# Tuning a nanobody against a dioxygenase ferredoxin

The nanobody covers a patch of loops, strand and a little helix, where acidic side chains lie beside aromatic rings. The target is an alphaproteobacterial ferredoxin, annotated as a component of carbazole 1,9a-dioxygenase or p-cumate 2,3-dioxygenase.

Target: MSDSKFLRLCCISDIPDSGILRVTVPGYDPLAVCQVDGAFFAIADTCSHGMASLSEGDIEDGQIFCPFHGGGFEIATGNPTERPCTIPIATYPVKRVEDALFIASK

Starting nanobody: QVQLQESGGGLVQAGGSLRLSCAASGTIFRINSAGWYRQAPGKERELVAGISRLGSTYYADSVKSRFTISRDNAKNTVYLQMNSLKPEDTAVYYCAARFSGLPARRYWGQGTQVTVSS

In silico complex, binder last:
């Protein structure tokens, strides 16, 4: 940890009751911060199909769903779970320090 | 049993308006996201308008500025206001939605016919 840089995503208290918060950090396309069963995840916010914002979609059963054309991804892995989505999205391991969430910088 | 029921379809002259409603019943859970799809004879079902959990909207180019999707969360209902209707809008219109607290799948209505005469 001491030799790595971390980029702050948000406070845990910033995450709405829906469990999804869109965040922007330097050097990254927009991210969706997801809370699922007390665990925290960061994934690409742009759906690999239709380019919609996943943070505007729905979370159910550890999956996140695109708001318009359908399709979905497993949050923990970024793997598609429902057509028309077929291309995985990026995931980013999240580190929690007290009430703040971070990802490792590139 | 979760059910989506469309209403408000019918026959209308070109240039007219219709308002479709999609009411959810058989559940205490709210609609998370929803959309209106349409299917004309011999064509694939297409998304016409969508509304996200947060109220963001999507419209197909063919209906942009003429159609408006909205929702009433207290009534667990989604609406499609269709203005300036054209014969090309003739189709069966379907509502689809996902629900909080229910299995991850889309629930579909039975469809309502919209016919636009010239």

All structures and binding outcomes here are computed, not measured. Numbering is sequential along each chain, not an antibody scheme. Substitutions are always in the binder, and each mutant is built on and compared with the baseline, the best design so far.

## S33I/S56T/R98G

Problem: Would S33I/S56T/R98G make the binder better?

Solution: Probably not; it is predicted to be worse. In the baseline, Ser33 and Ser56 hydrogen-bond to target Asp58 and Glu56, while Arg98 lies against target Phe65 and forms a salt bridge with target Glu82. Isoleucine lacks a hydroxyl and glycine has no side chain, so lost polar contacts may explain why the mutant cannot be placed reliably.

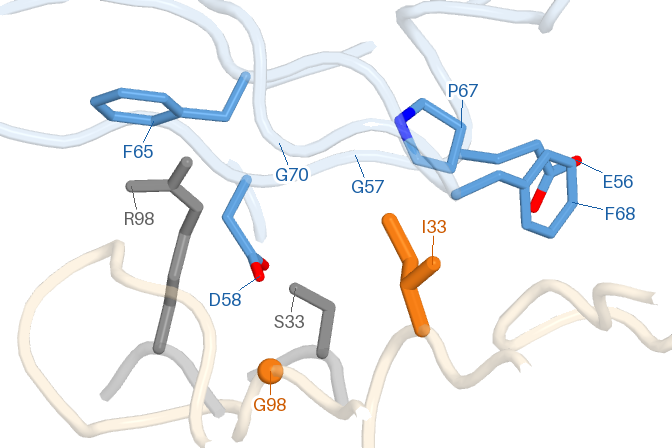
S33I and R98G near target Asp58 and Phe65, with old side chains gray, new ones orange and target residues blue. In every panel, a dashed line is a polar contact in that particular model; a bond that most other predictions lack is treated as absent in the text.

## S52R/S56N/Y58M

Problem: Can S52R/S56N/Y58M out-bind the baseline?

Solution: No, it is predicted to fall short. Both CDR2 serines hydrogen-bond to target Glu56, and Tyr58 rests against target Phe68 and His69. Arginine complements the acid's charge but may be too long here, and methionine gives up the aromatic ring. The new pose is uncertain.

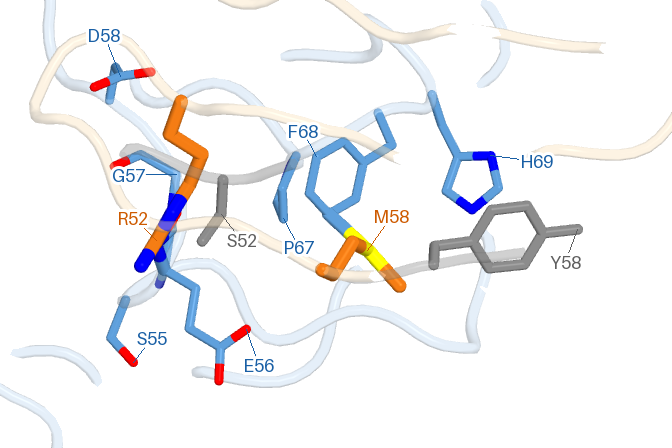
S52R and Y58M near target Glu56, Phe68 and His69.

## R106Q

Problem: Is binding better after R106Q, or not?

Solution: It is predicted to be worse. Arg106 in CDR3 only grazes target His69, Gly70 and Glu82, yet replacing it alone leaves no dependable pose. Its positive charge may help on this acidic surface.

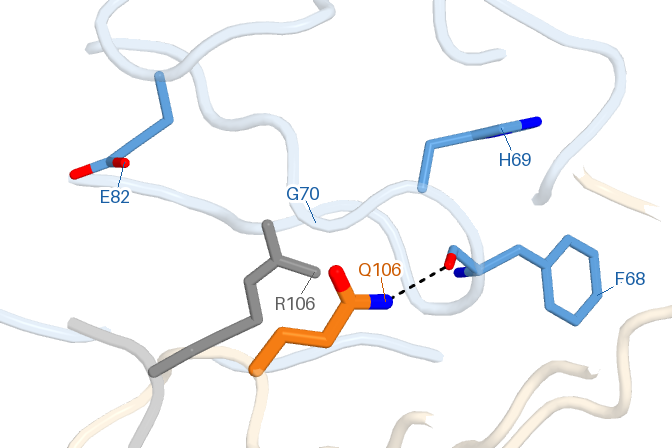
R106Q near target His69, Gly70 and Glu82.

## R53K/F99W/L102M

Problem: How does R53K/F99W/L102M change affinity?

Solution: It probably lowers the computed affinity. Arg53 hydrogen-bonds to target Ser18 and the backbone of target Ser55 and Gly57, whereas Phe99 and Leu102 just brush target Glu60. Lysine keeps the charge but offers fewer hydrogen-bond donors, a possible reason no clear pose emerges.

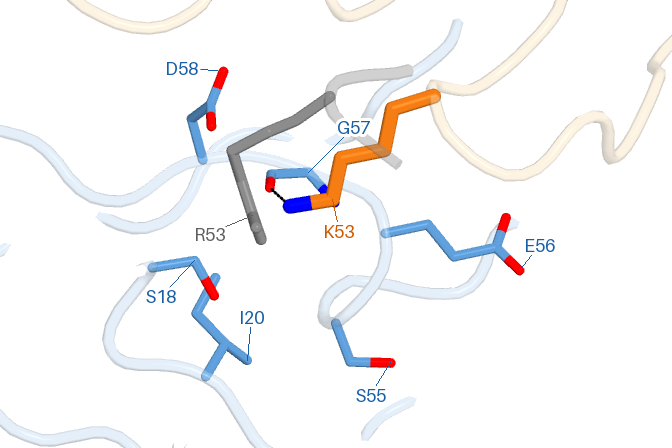
R53K near target Ser18, Ser55 and Gly57.

## L54F/S56L/R106Y

Problem: Would L54F/S56L/R106Y improve the binder?

Solution: Probably not; modelled binding is worse. Leu54 and Ser56 both meet target Glu56, and leucine cannot replace the serine's hydrogen bond. Arg106 also loses its charge. With the pose unresolved, any of the three could be responsible.

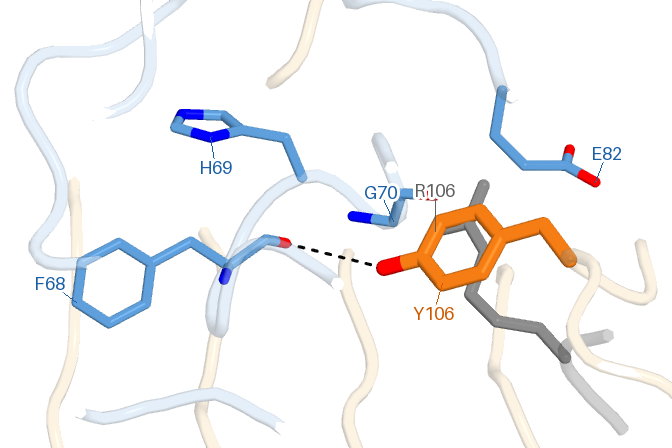
R106Y near target His69, Gly70 and Glu82.

## G50L/T57V/L102H

Problem: Can G50L/T57V/L102H beat the baseline?

Solution: No, it is expected to bind less well. Gly50 and Thr57 lightly touch target Phe68, as Leu102 does target Glu60. Leucine at 50 might crowd the ring, but these faint contacts do not explain why the pose becomes doubtful.

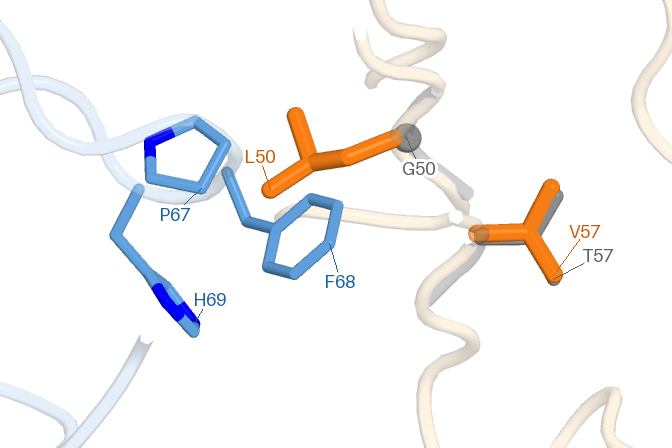
G50L and T57V near target Phe68, with the mutant laid onto the baseline pose.

## N32V/S52T/S56F

Problem: Is binding better after N32V/S52T/S56F?

Solution: No, predicted binding is worse. Asn32 in CDR1 leans on target Asp58, and Ser52 nestles among target Glu56, Pro67 and Phe68. Threonine adds a branch there, while phenylalanine removes the hydroxyl at 56. Either might disturb the hold on target Glu56, though no trustworthy pose shows this.

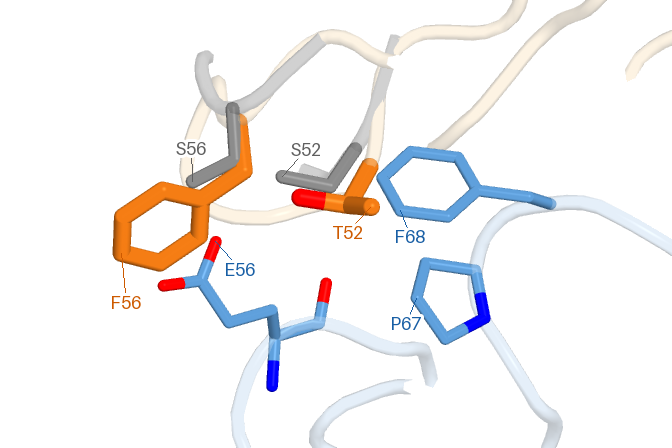
S52T and S56F near target Glu56, Pro67 and Phe68, with the mutant laid onto the baseline pose.

## S52R/S56A/L102F

Problem: What does S52R/S56A/L102F do to affinity?

Solution: It is predicted to lower it. Both hydroxyls that bond to target Glu56 disappear, and a ring arrives at 102, near target Glu60. Placement is again unreliable, suggesting that arginine does not readily stand in for the serine pair.

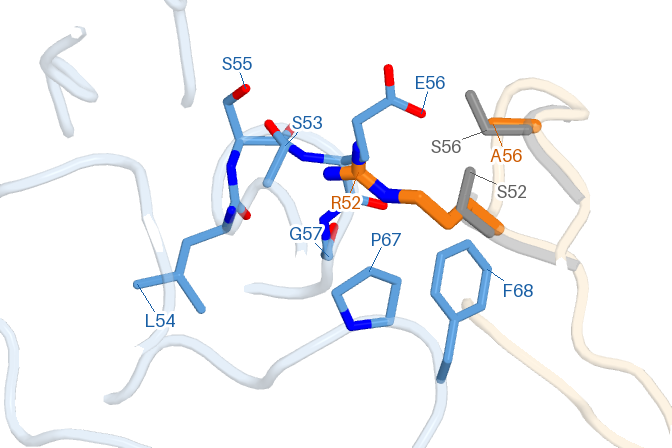
S52R and S56A near target Glu56, with the mutant laid onto the baseline pose.

## A104G

Problem: Would A104G make the binder better?

Solution: Probably not; it is computed to be worse. The methyl of Ala104 sits against target Glu60 and Phe65. Glycine removes it and may loosen CDR3, either of which could account for the unsettled pose.

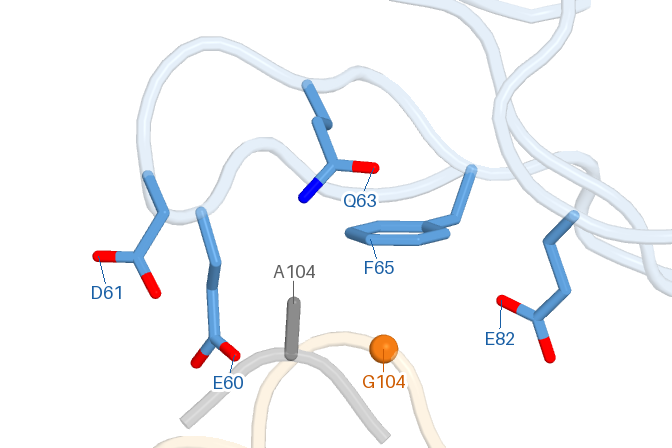
A104G near target Glu60 and Phe65.

## P103S

Problem: Can P103S out-bind the baseline?

Solution: Yes, it is predicted to, and it becomes the new baseline. Pro103 has no lasting target contact, while serine lightly touches target Glu60 and Asp61. A small polar residue may suit this acidic edge, but such faint contacts explain little.

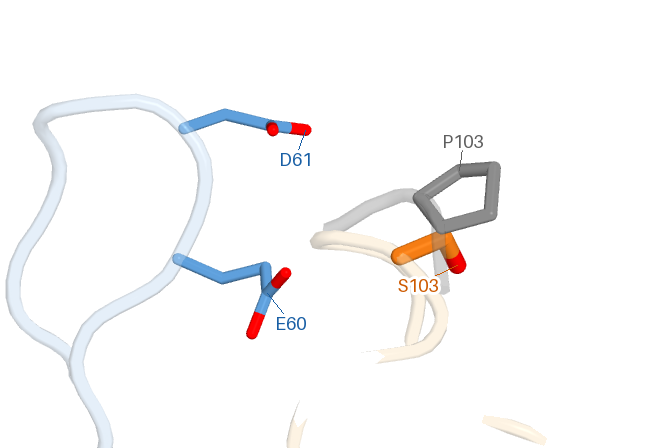
P103S near target Glu60 and Asp61.

## S56T/Y58H/G101S

Problem: Is binding better after S56T/Y58H/G101S, or not?

Solution: It is predicted to be far worse. Ser56 bonds to target Glu56, Tyr58 covers target Phe68 and His69, and the Gly101 backbone hydrogen-bonds to target Glu60. The substitutions look mild, yet the pose is in doubt. A branch, a smaller ring or a stiffer loop could each upset the fit.

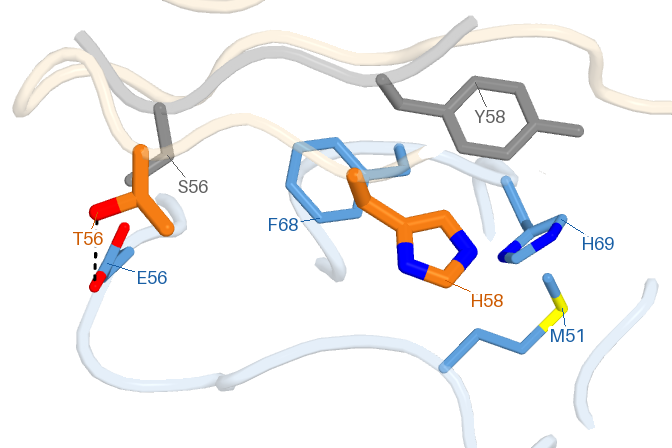
Y58H and S56T near target Glu56, Phe68 and His69.

## R98M/L102K/A104K

Problem: How does R98M/L102K/A104K change affinity?

Solution: It sharply lowers the predicted affinity, leaving no credible pose. Arg98 contacts target Asp58 and Phe65 and pairs with target Glu82, a salt bridge methionine cannot form. Ala104 fits against target Glu60, Asp61 and Phe65, where lysine may be too bulky. Added positive charge alone seems insufficient.

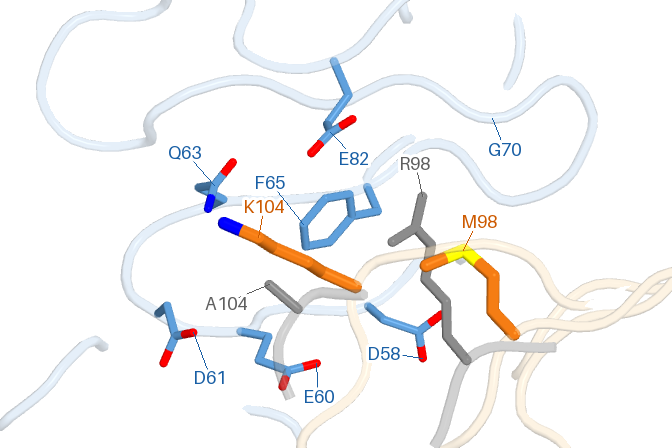
A104K and R98M near target Glu60, Phe65 and Glu82.

## F29R/L102N/S103P

Problem: Would F29R/L102N/S103P make the binder better?

Solution: Probably yes; modelled binding improves, and this becomes the baseline. Position 29 stays clear of the target, and Asn102 skims target Glu60 as leucine did. The restored Pro103 now presses against target Asp58 and Glu60.

Elsewhere, Arg53 gains a salt bridge with target Asp58, which Ser33 no longer hydrogen-bonds and Arg98 no longer lies against. The Ala104 backbone gains a hydrogen bond to target Glu60. Since serine earlier beat proline, the preference at 103 may depend on context; no single substitution can be credited.

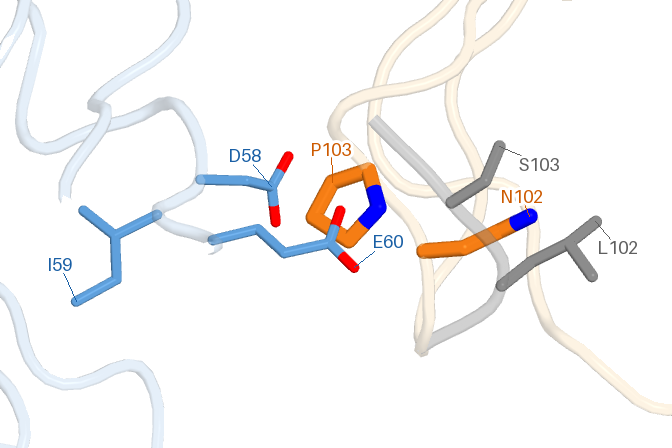
S103P and L102N near target Asp58 and Glu60, with the old binder laid onto the new pose.

## N32L/G55D/F99I

Problem: Can N32L/G55D/F99I out-bind the baseline?

Solution: Yes, by prediction, and all three are carried forward. Leu32 keeps asparagine's contact with target Asp58 but not its hydrogen bond. Positions 55 and 99 have no persistent target contact before or after.

Arg98 now lies against target Asp58 and forms a salt bridge with it, giving up target Glu82. Arg53 loses its bridge to target Asp58, and Pro103 its contact there. This rearrangement may underlie the gain, but its cause is not isolated.

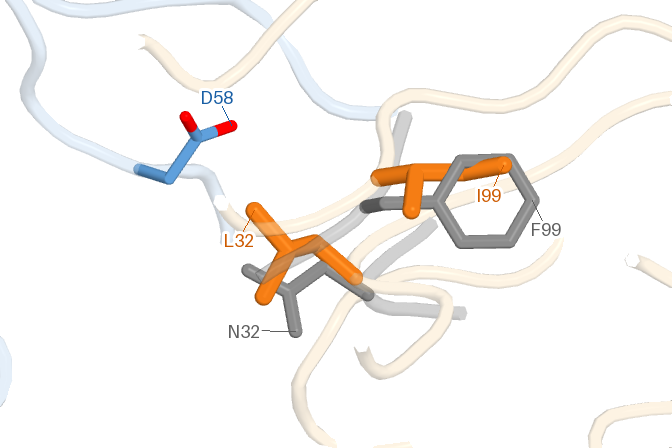
N32L and F99I with target Asp58.

## R53P/L54F/G101L

Problem: Is binding better after R53P/L54F/G101L?

Solution: No, it is expected to be much worse. Arg53 hydrogen-bonds to the backbone of target Ser55, Glu56 and Gly57, using its own backbone for Glu56. Proline has no hydrogen-bond donor and may distort CDR2. Extra bulk at 54 and 101, beside target Glu56 and Glu60, could also contribute to the indeterminate pose.

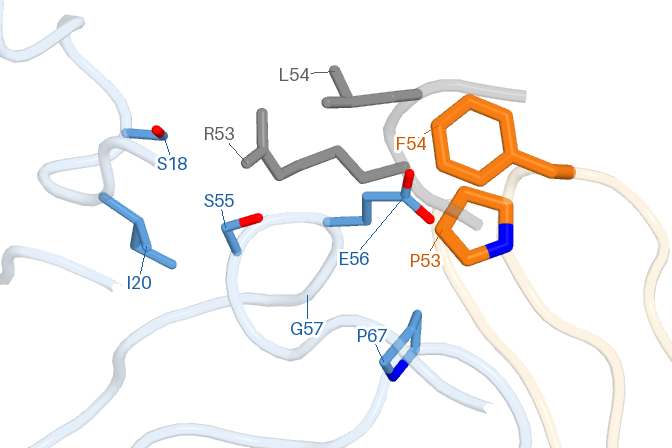
R53P and L54F near target Ser55, Glu56 and Gly57.

## G50R/S56D/R106Y

Problem: How does G50R/S56D/R106Y change affinity?

Solution: Predicted affinity falls steeply, and the pose is unclear. Aspartate replaces a hydrogen bond to target Glu56 with likely charge repulsion. Arginine at 50 may crowd target Phe68, and position 106, near target His69 and Gly70, loses its charge.

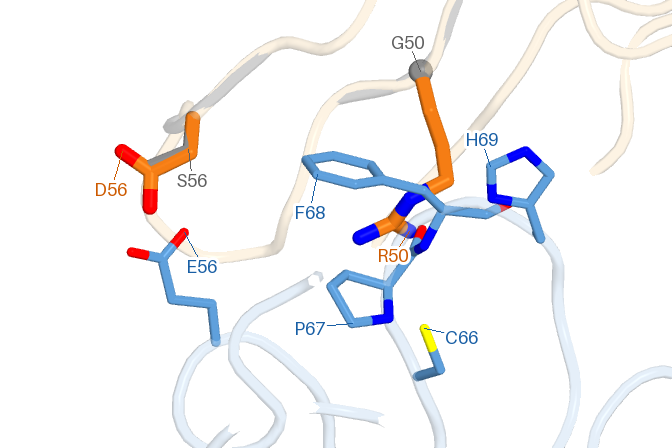
G50R and S56D near target Glu56 and Phe68, with the mutant laid onto the baseline pose.

## What this target wants

The best design is the one reached with N32L/G55D/F99I, differing from the start by F29R/N32L/G55D/F99I/L102N. It is predicted to bind far better than the start, with moderate confidence in its interface.

Final nanobody: QVQLQESGGGLVQAGGSLRLSCAASGTIRRILSAGWYRQAPGKERELVAGISRLDSTYYADSVKSRFTISRDNAKNTVYLQMNSLKPEDTAVYYCAARISGNPARRYWGQGTQVTVSS

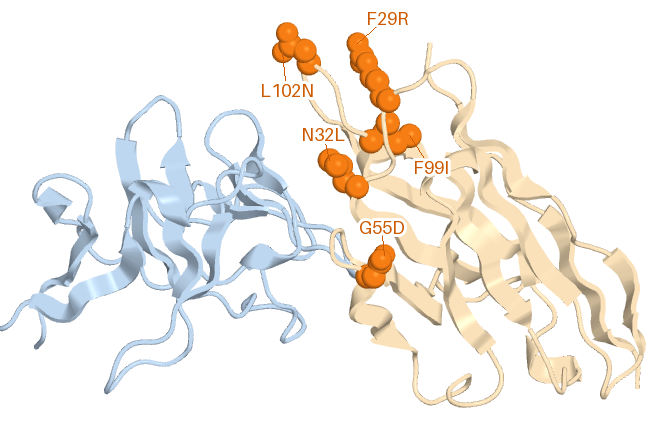
The final complex, target pale blue and binder pale orange, with side chains that differ from the start as orange spheres.

Around target Glu56, the predictions favor small hydroxyl side chains at binder positions 52 and 56, with Leu54 alongside and Arg53 bonding to the target backbone. Target Phe68 and His69 are covered by hydrophobic Leu47 and aromatic Tyr58, while framework Tyr37 hydrogen-bonds to the backbone of target Phe68.

For target Asp58, they favor the positive charge of Arg98, which also reaches target Phe65, with Leu32 nearby. Compact Pro103 and Ala104 meet target Glu60.

The predictions argue most directly against glycine at binder position 104 and glutamine at 106, each tried alone. They also disfavor replacing the serine pair, Arg53, Tyr58 or Arg98, or enlarging Gly50 or Gly101, though that evidence comes only from combined substitutions.